# A helical minibinder against a probable glycine cleavage system H protein

The surface this binder covers on its target, a probable glycine cleavage system H protein, runs from strands and loops rich in valine to a polar stretch of short helices. Two helices of the 89-residue binder lie against it. Nothing here is measured: the structures are predicted, and each mutation's effect is inferred from the modelled interface.

Target sequence: MKVKDYDVPEDLLYTKDHEWVRLEAEEAVVGITHYAAEMLHDVVFVTLPSLGAKVEAGKAVANVESVKSVSDVFSPLSGVVTSVNQELTQHPELINQDPYGRGWFFRAKLTSLEAERGGLMDPSSYAKLLEELVAQEG

Starting binder: SYTRRQIRRVERQIAELEAEKDVYLVELRALRKEWEGADKLAKAGDKEAKARADELEGQMDAVVAEVFKIFAKIRPLEAELKRLEAMLQ

Each mutant is compared with the parent sequence, the best design up to that point.

## Arginine in place of Leu25, methionine in place of Leu28, lysine in place of Arg32

How does the first helix take these three mutations?

Result: Predicted affinity falls sharply, and no reliable pose emerges. In the parent sequence, Leu25 rests on target Val44 and Phe45, while Leu28 only grazes the surface. Arg32 forms a salt bridge with target Glu65 and hydrogen bonds to the backbone of Ser66 and Val67. Adding charge at a greasy patch or losing those bonds could each be costly.

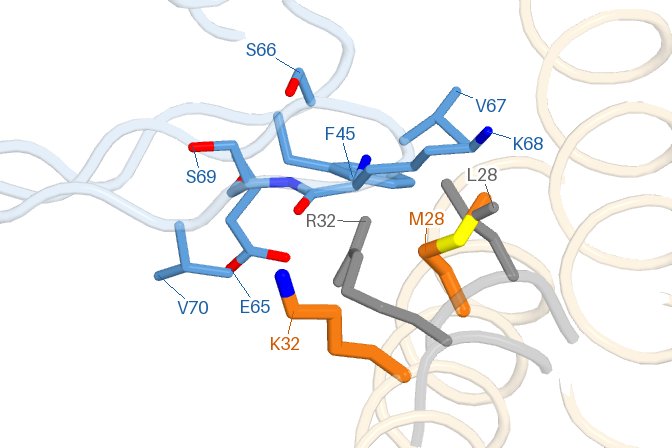
Lysine in place of Arg32 and methionine in place of Leu28 near target Glu65 to Val70, with old side chains gray, new ones orange and target residues blue. Each close-up shows one of several predicted models, with close polar atoms joined by dashes; the description keeps to bonds found in a majority of the models.

## Phenylalanine in place of Arg32, tyrosine in place of Trp35

What follows from putting new rings at both positions?

Result: Computed binding goes far down, leaving the placement uncertain. Phenylalanine cannot make arginine's polar bonds, and tyrosine offers less surface than the tryptophan that lies against target Lys68. Either may contribute.

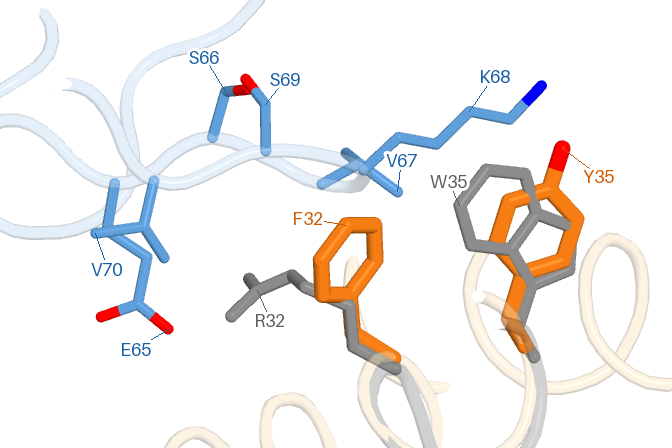
Phenylalanine in place of Arg32 and tyrosine in place of Trp35, overlaid on the parent's pose near target Glu65 to Val70.

## Tyrosine in place of Phe68

What does one added hydroxyl do on the second helix?

Result: Predicted affinity rises greatly, and this mutant becomes the parent sequence. Phenylalanine only brushes target Asp42 and Val43. Tyrosine hydrogen bonds to the Val43 backbone and packs against Val44 and Glu93, so the hydroxyl probably anchors the ring. Binder Arg75 also gains a bond to the backbone of target Gln90.

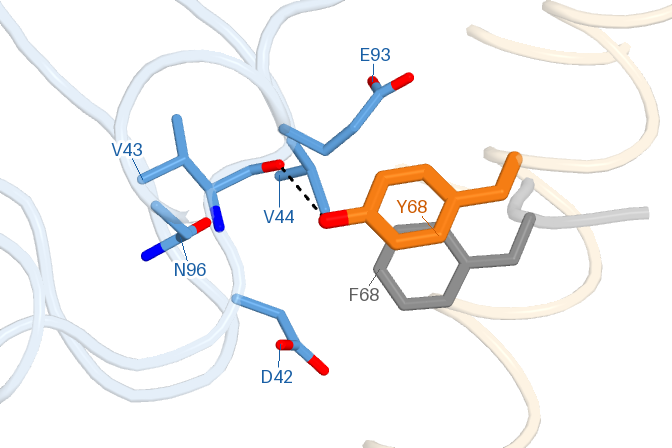
Tyrosine in place of Phe68 beside target Asp42, Val43, Val44 and Glu93.

## Lysine in place of Glu36, lysine in place of Tyr68

How does a lysine on each helix fare?

Result: The pair is computed to be strongly unfavorable. Binder position 36 hardly meets the target either way. The new lysine at 68 forms a salt bridge with target Asp42, which apparently cannot repay the loss of tyrosine's packing and backbone bond.

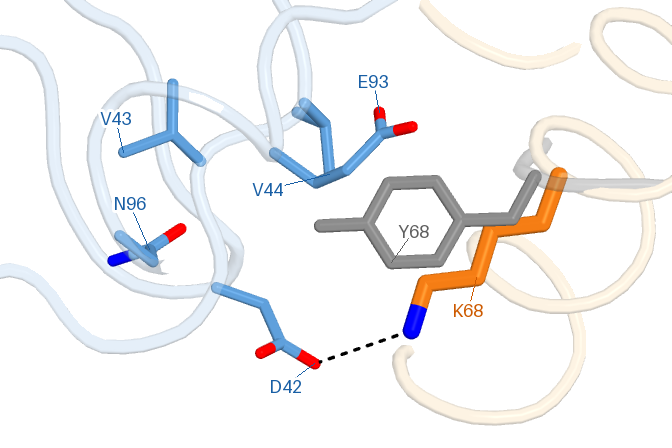
Lysine in place of Tyr68 beside target Asp42, Val43 and Glu93.

## Phenylalanine in place of Leu28, leucine in place of Arg32, glutamate in place of Arg75

What happens with a bulkier residue and two fewer arginines?

Result: Predicted affinity is much lower, with no dependable pose. Leu28's contact with target Val67 is put at risk, Arg32's polar bonds become impossible, and an acid replaces the arginine bonded to target Gln90 and His91. Their separate costs are unknown.

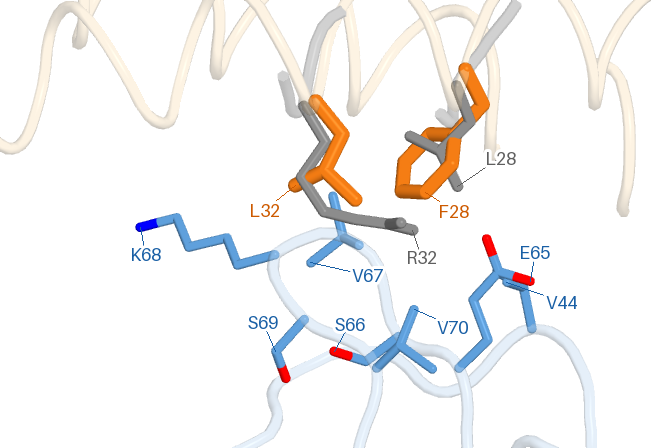
Leucine in place of Arg32 and phenylalanine in place of Leu28, overlaid on the parent's pose near target Val44 and Glu65 to Val70.

## Lysine in place of Arg32, glutamate in place of Tyr68, asparagine in place of Phe71

Is this more polar face a help or a hindrance?

Result: Computed binding drops steeply, and the docking is unresolved. Lysine keeps arginine's charge but has fewer hydrogen-bond donors. Two rings also disappear: Tyr68, and Phe71, which covers target Gln90 and Pro92.

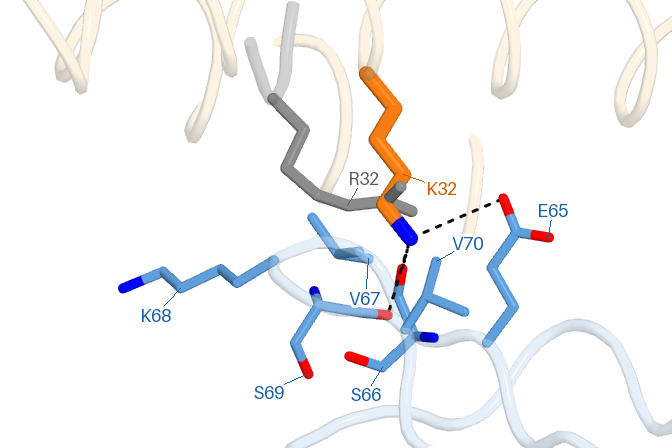
Lysine in place of Arg32 near target Glu65, Ser66 and Val67.

## Phenylalanine in place of Glu57, asparagine in place of Val67, phenylalanine in place of Tyr68

Where do these second-helix mutations lead?

Result: Predicted affinity falls a long way, and no convincing complex forms. Glu57's salt bridge to target Lys68 and Tyr68's hydroxyl are both removed, while a polar group replaces the valine near target Val44. The starting design docks with Phe68, so that reversal alone probably does not explain the lost pose.

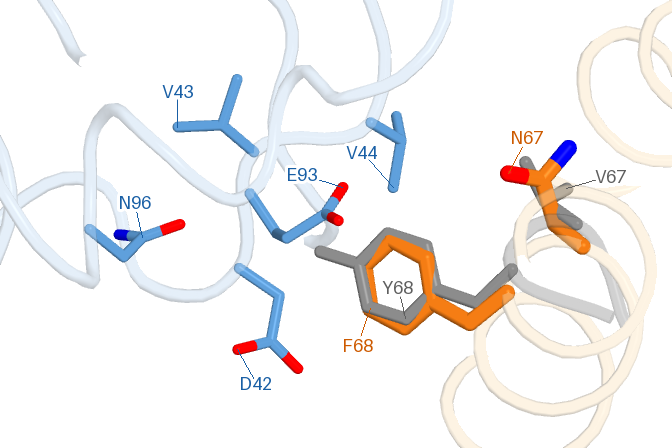
Phenylalanine in place of Tyr68 and asparagine in place of Val67 near target Val43 and Val44.

## Lysine in place of Glu57, threonine in place of Met60, isoleucine in place of Tyr68

What comes of a charge reversal and two branched side chains?

Result: The combination is computed to be very unfavorable, without a trustworthy pose. Lysine at 57 could repel target Lys68, threonine lacks methionine's reach toward target Val67 and Lys68, and isoleucine cannot supply tyrosine's hydrogen bond.

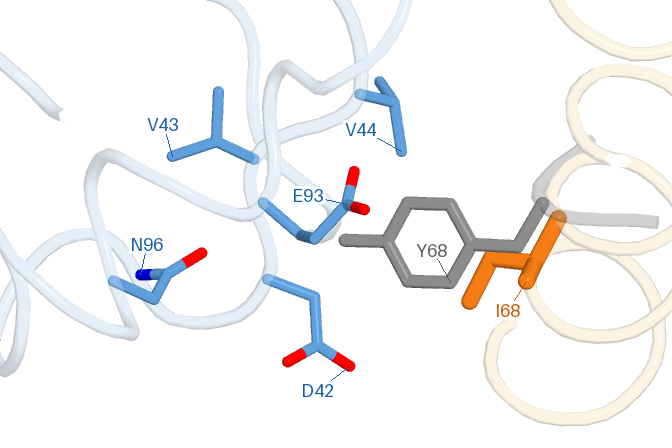
Isoleucine in place of Tyr68, overlaid on the parent's pose near target Val43, Val44 and Glu93.

## Asparagine in place of Arg32

Can a short, neutral amide do this job?

Result: Computed binding goes down sharply, and the binder has no settled position. This single mutation isolates Arg32. Together with the lysine, phenylalanine and leucine mutants, it suggests that the target's Glu65 loop needs arginine's combination of reach, charge and multiple donors.

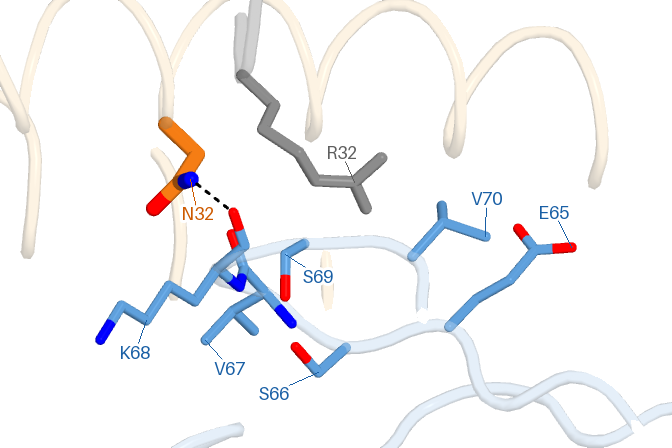
Asparagine in place of Arg32 near target Glu65, Ser66 and Val67.

## Isoleucine in place of Val67, alanine in place of Arg75

What if one side chain grows while another shrinks?

Result: Predicted affinity is clearly higher, and both mutations are carried forward. Isoleucine packs against target Val44, which valine scarcely reaches. Alanine gives up the bonds to target Gln90 and His91, while binder Val64 and Tyr68 gain contact with target Asp42, and Phe71 with Glu93. Closer packing may explain the gain, though neither mutation is tested alone.

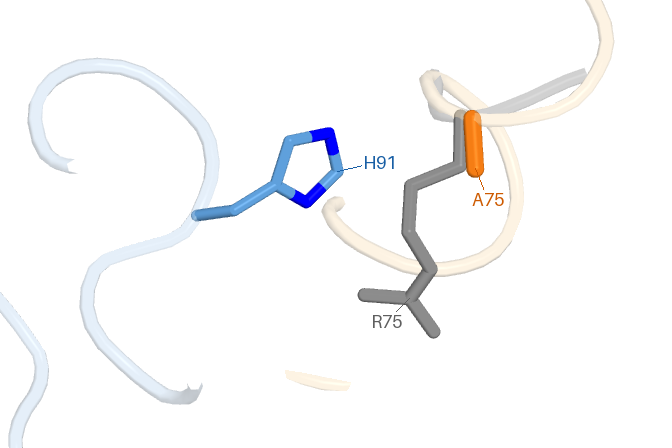
Alanine in place of Arg75 beside target His91, with the old binder overlaid on the new pose.

## Aspartate in place of Glu78

Does the length of this acid matter?

Result: Predicted affinity is essentially unchanged, and the parent sequence stays. Aspartate keeps the hydrogen bond to target His91 but loses the packing on Gln90. Nearby, binder Ile74 gains contact with His91 and Phe71 loses Gln90, perhaps an even trade.

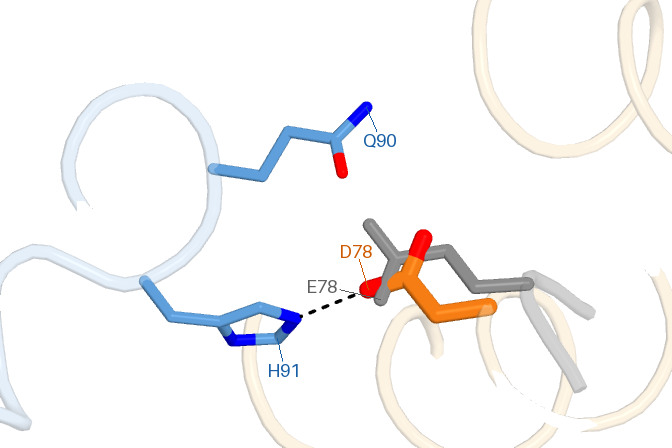
Aspartate in place of Glu78 beside target Gln90 and His91.

## Phenylalanine in place of Tyr24, glutamine in place of Glu36, glutamate in place of Asp61

What do three conservative mutations add up to?

Result: Computed binding holds about level, so none is kept. Position 24 makes no lasting contact, Gln36 just skims target Lys68, and position 61 loses a faint touch on target Val67. All seem peripheral.

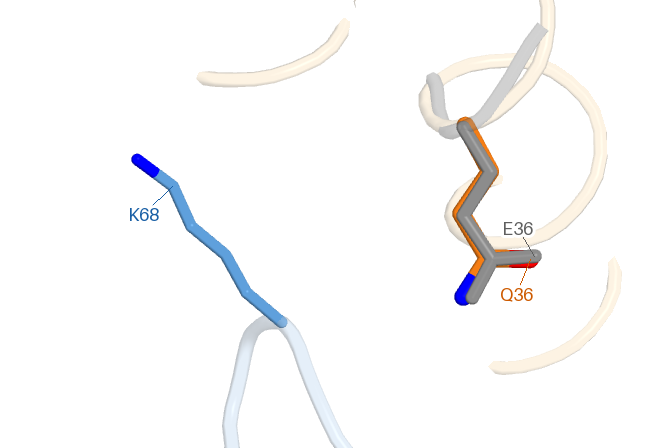
Glutamine in place of Glu36 near target Lys68.

## Methionine in place of Leu25, alanine in place of Leu28, aspartate in place of Ala75

How does the binder respond to two nonpolar swaps and an acid?

Result: Predicted affinity plainly falls. Methionine still covers target Val44 and Phe45, and aspartate hydrogen bonds to His91, but Ala28 loses touch with the target. Arg32 loses its bond to the target Val67 backbone, and binder Asp61 approaches the like-charged target Asp42. These shifts may outweigh the new bond.

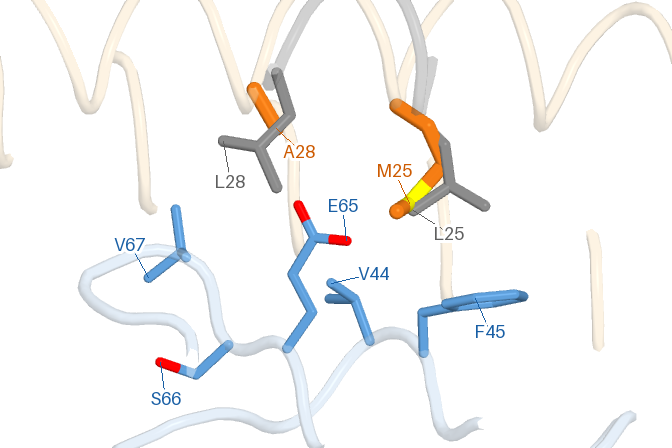
Methionine in place of Leu25 and alanine in place of Leu28 near target Val44, Phe45 and Val67.

## Lysine in place of Glu11, arginine in place of Lys21, tyrosine in place of Phe71

What do two basic residues and another hydroxyl bring?

Result: Computed binding goes distinctly up, and all three enter the parent sequence. Tyr71 keeps the packing on target Gln90 and Pro92 and adds a hydrogen bond to the Val44 backbone, echoing Tyr68. Arg21 lies against target Phe45, whereas lysine only grazes Thr89. Position 11 has no stable contact. Both new interactions could share the credit.

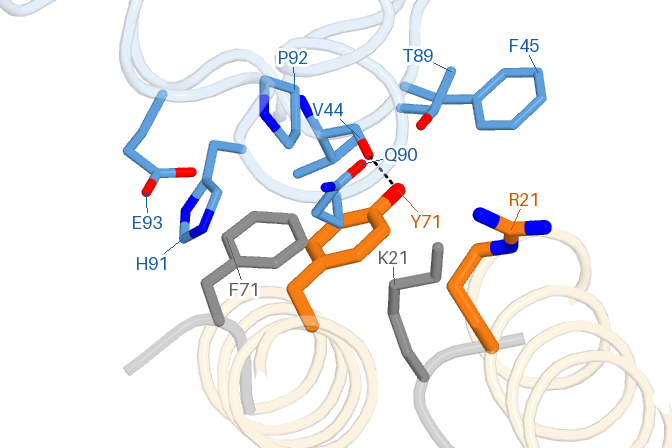
Tyrosine in place of Phe71 and arginine in place of Lys21 near target Val44, Phe45, Gln90 and Pro92.

## Alanine in place of Glu78

What happens when this acid is trimmed to a methyl group?

Result: The mutation is computed to be clearly favorable and is kept. In this parent sequence, glutamate packs against target Gln90 with no bond to His91, and alanine does the same, so the contacts do not explain the gain.

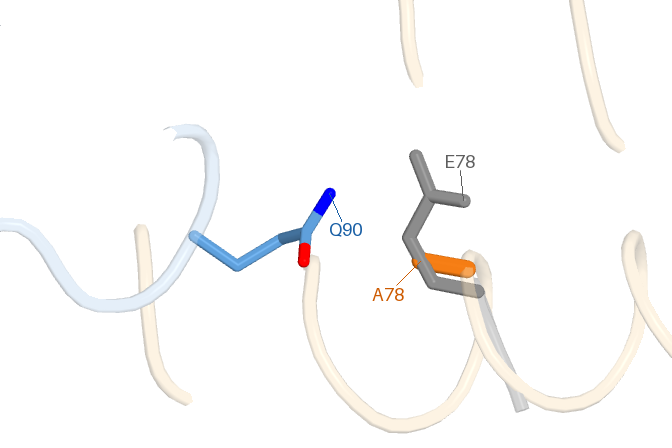
Alanine in place of Glu78 beside target Gln90.

## Lysine in place of Ile74

How does a flexible, charged chain compare with a branched, nonpolar one?

Result: Predicted affinity stays about the same, and Ile74 remains. Both pack against target Gln90. Lysine adds a hydrogen bond to the Thr89 backbone, without evident benefit.

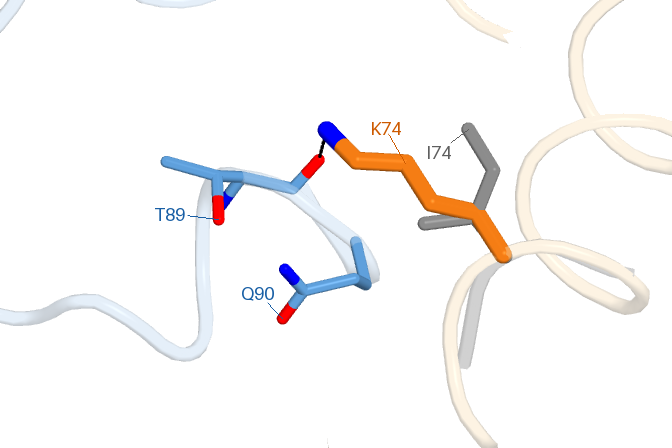
Lysine in place of Ile74 beside target Thr89 and Gln90.

## What this target wants

The best design carries Lys11, Arg21, Ile67, Tyr68, Tyr71, Ala75 and Ala78. Its modelled interface is confident, and its predicted affinity is far above that of the start.

Final binder: SYTRRQIRRVKRQIAELEAERDVYLVELRALRKEWEGADKLAKAGDKEAKARADELEGQMDAVVAEIYKIYAKIAPLAAELKRLEAMLQ

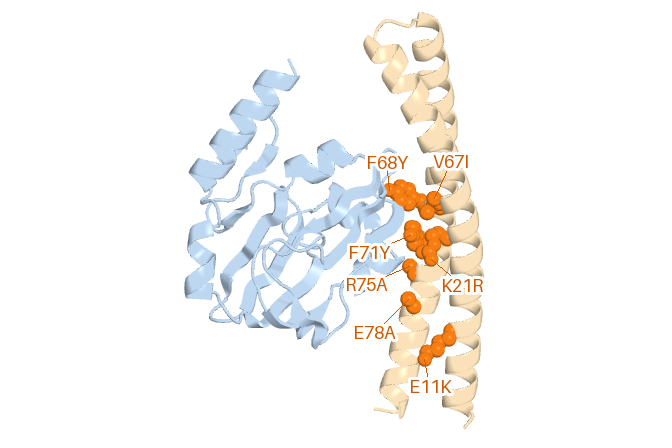
The final complex, with the target pale blue, the binder pale orange and side chains that differ from the start as orange spheres.

The predictions favor two kinds of anchor on the binder: Arg32, bonding to target Glu65 and the neighboring backbone, and tyrosines at 68 and 71, bonding to the backbone of target Val43 and Val44. The evidence is strongest for Arg32 and Tyr68, each tested alone.

Around these, the models favor nonpolar side chains at binder positions 25, 28, 60, 64 and 67, covering target Val44, Phe45 and Val67, with Arg21 alongside Phe45. Binder Arg29 pairs with target Glu65, while Glu57 and Trp35 hold target Lys68. Near target Gln90 and His91, alanine suffices at 75 and is preferred at 78.

The predictions argue against replacing Arg32 or Tyr68, and against assuming that an extra salt bridge or hydrogen bond will raise affinity, especially when packing is lost in exchange.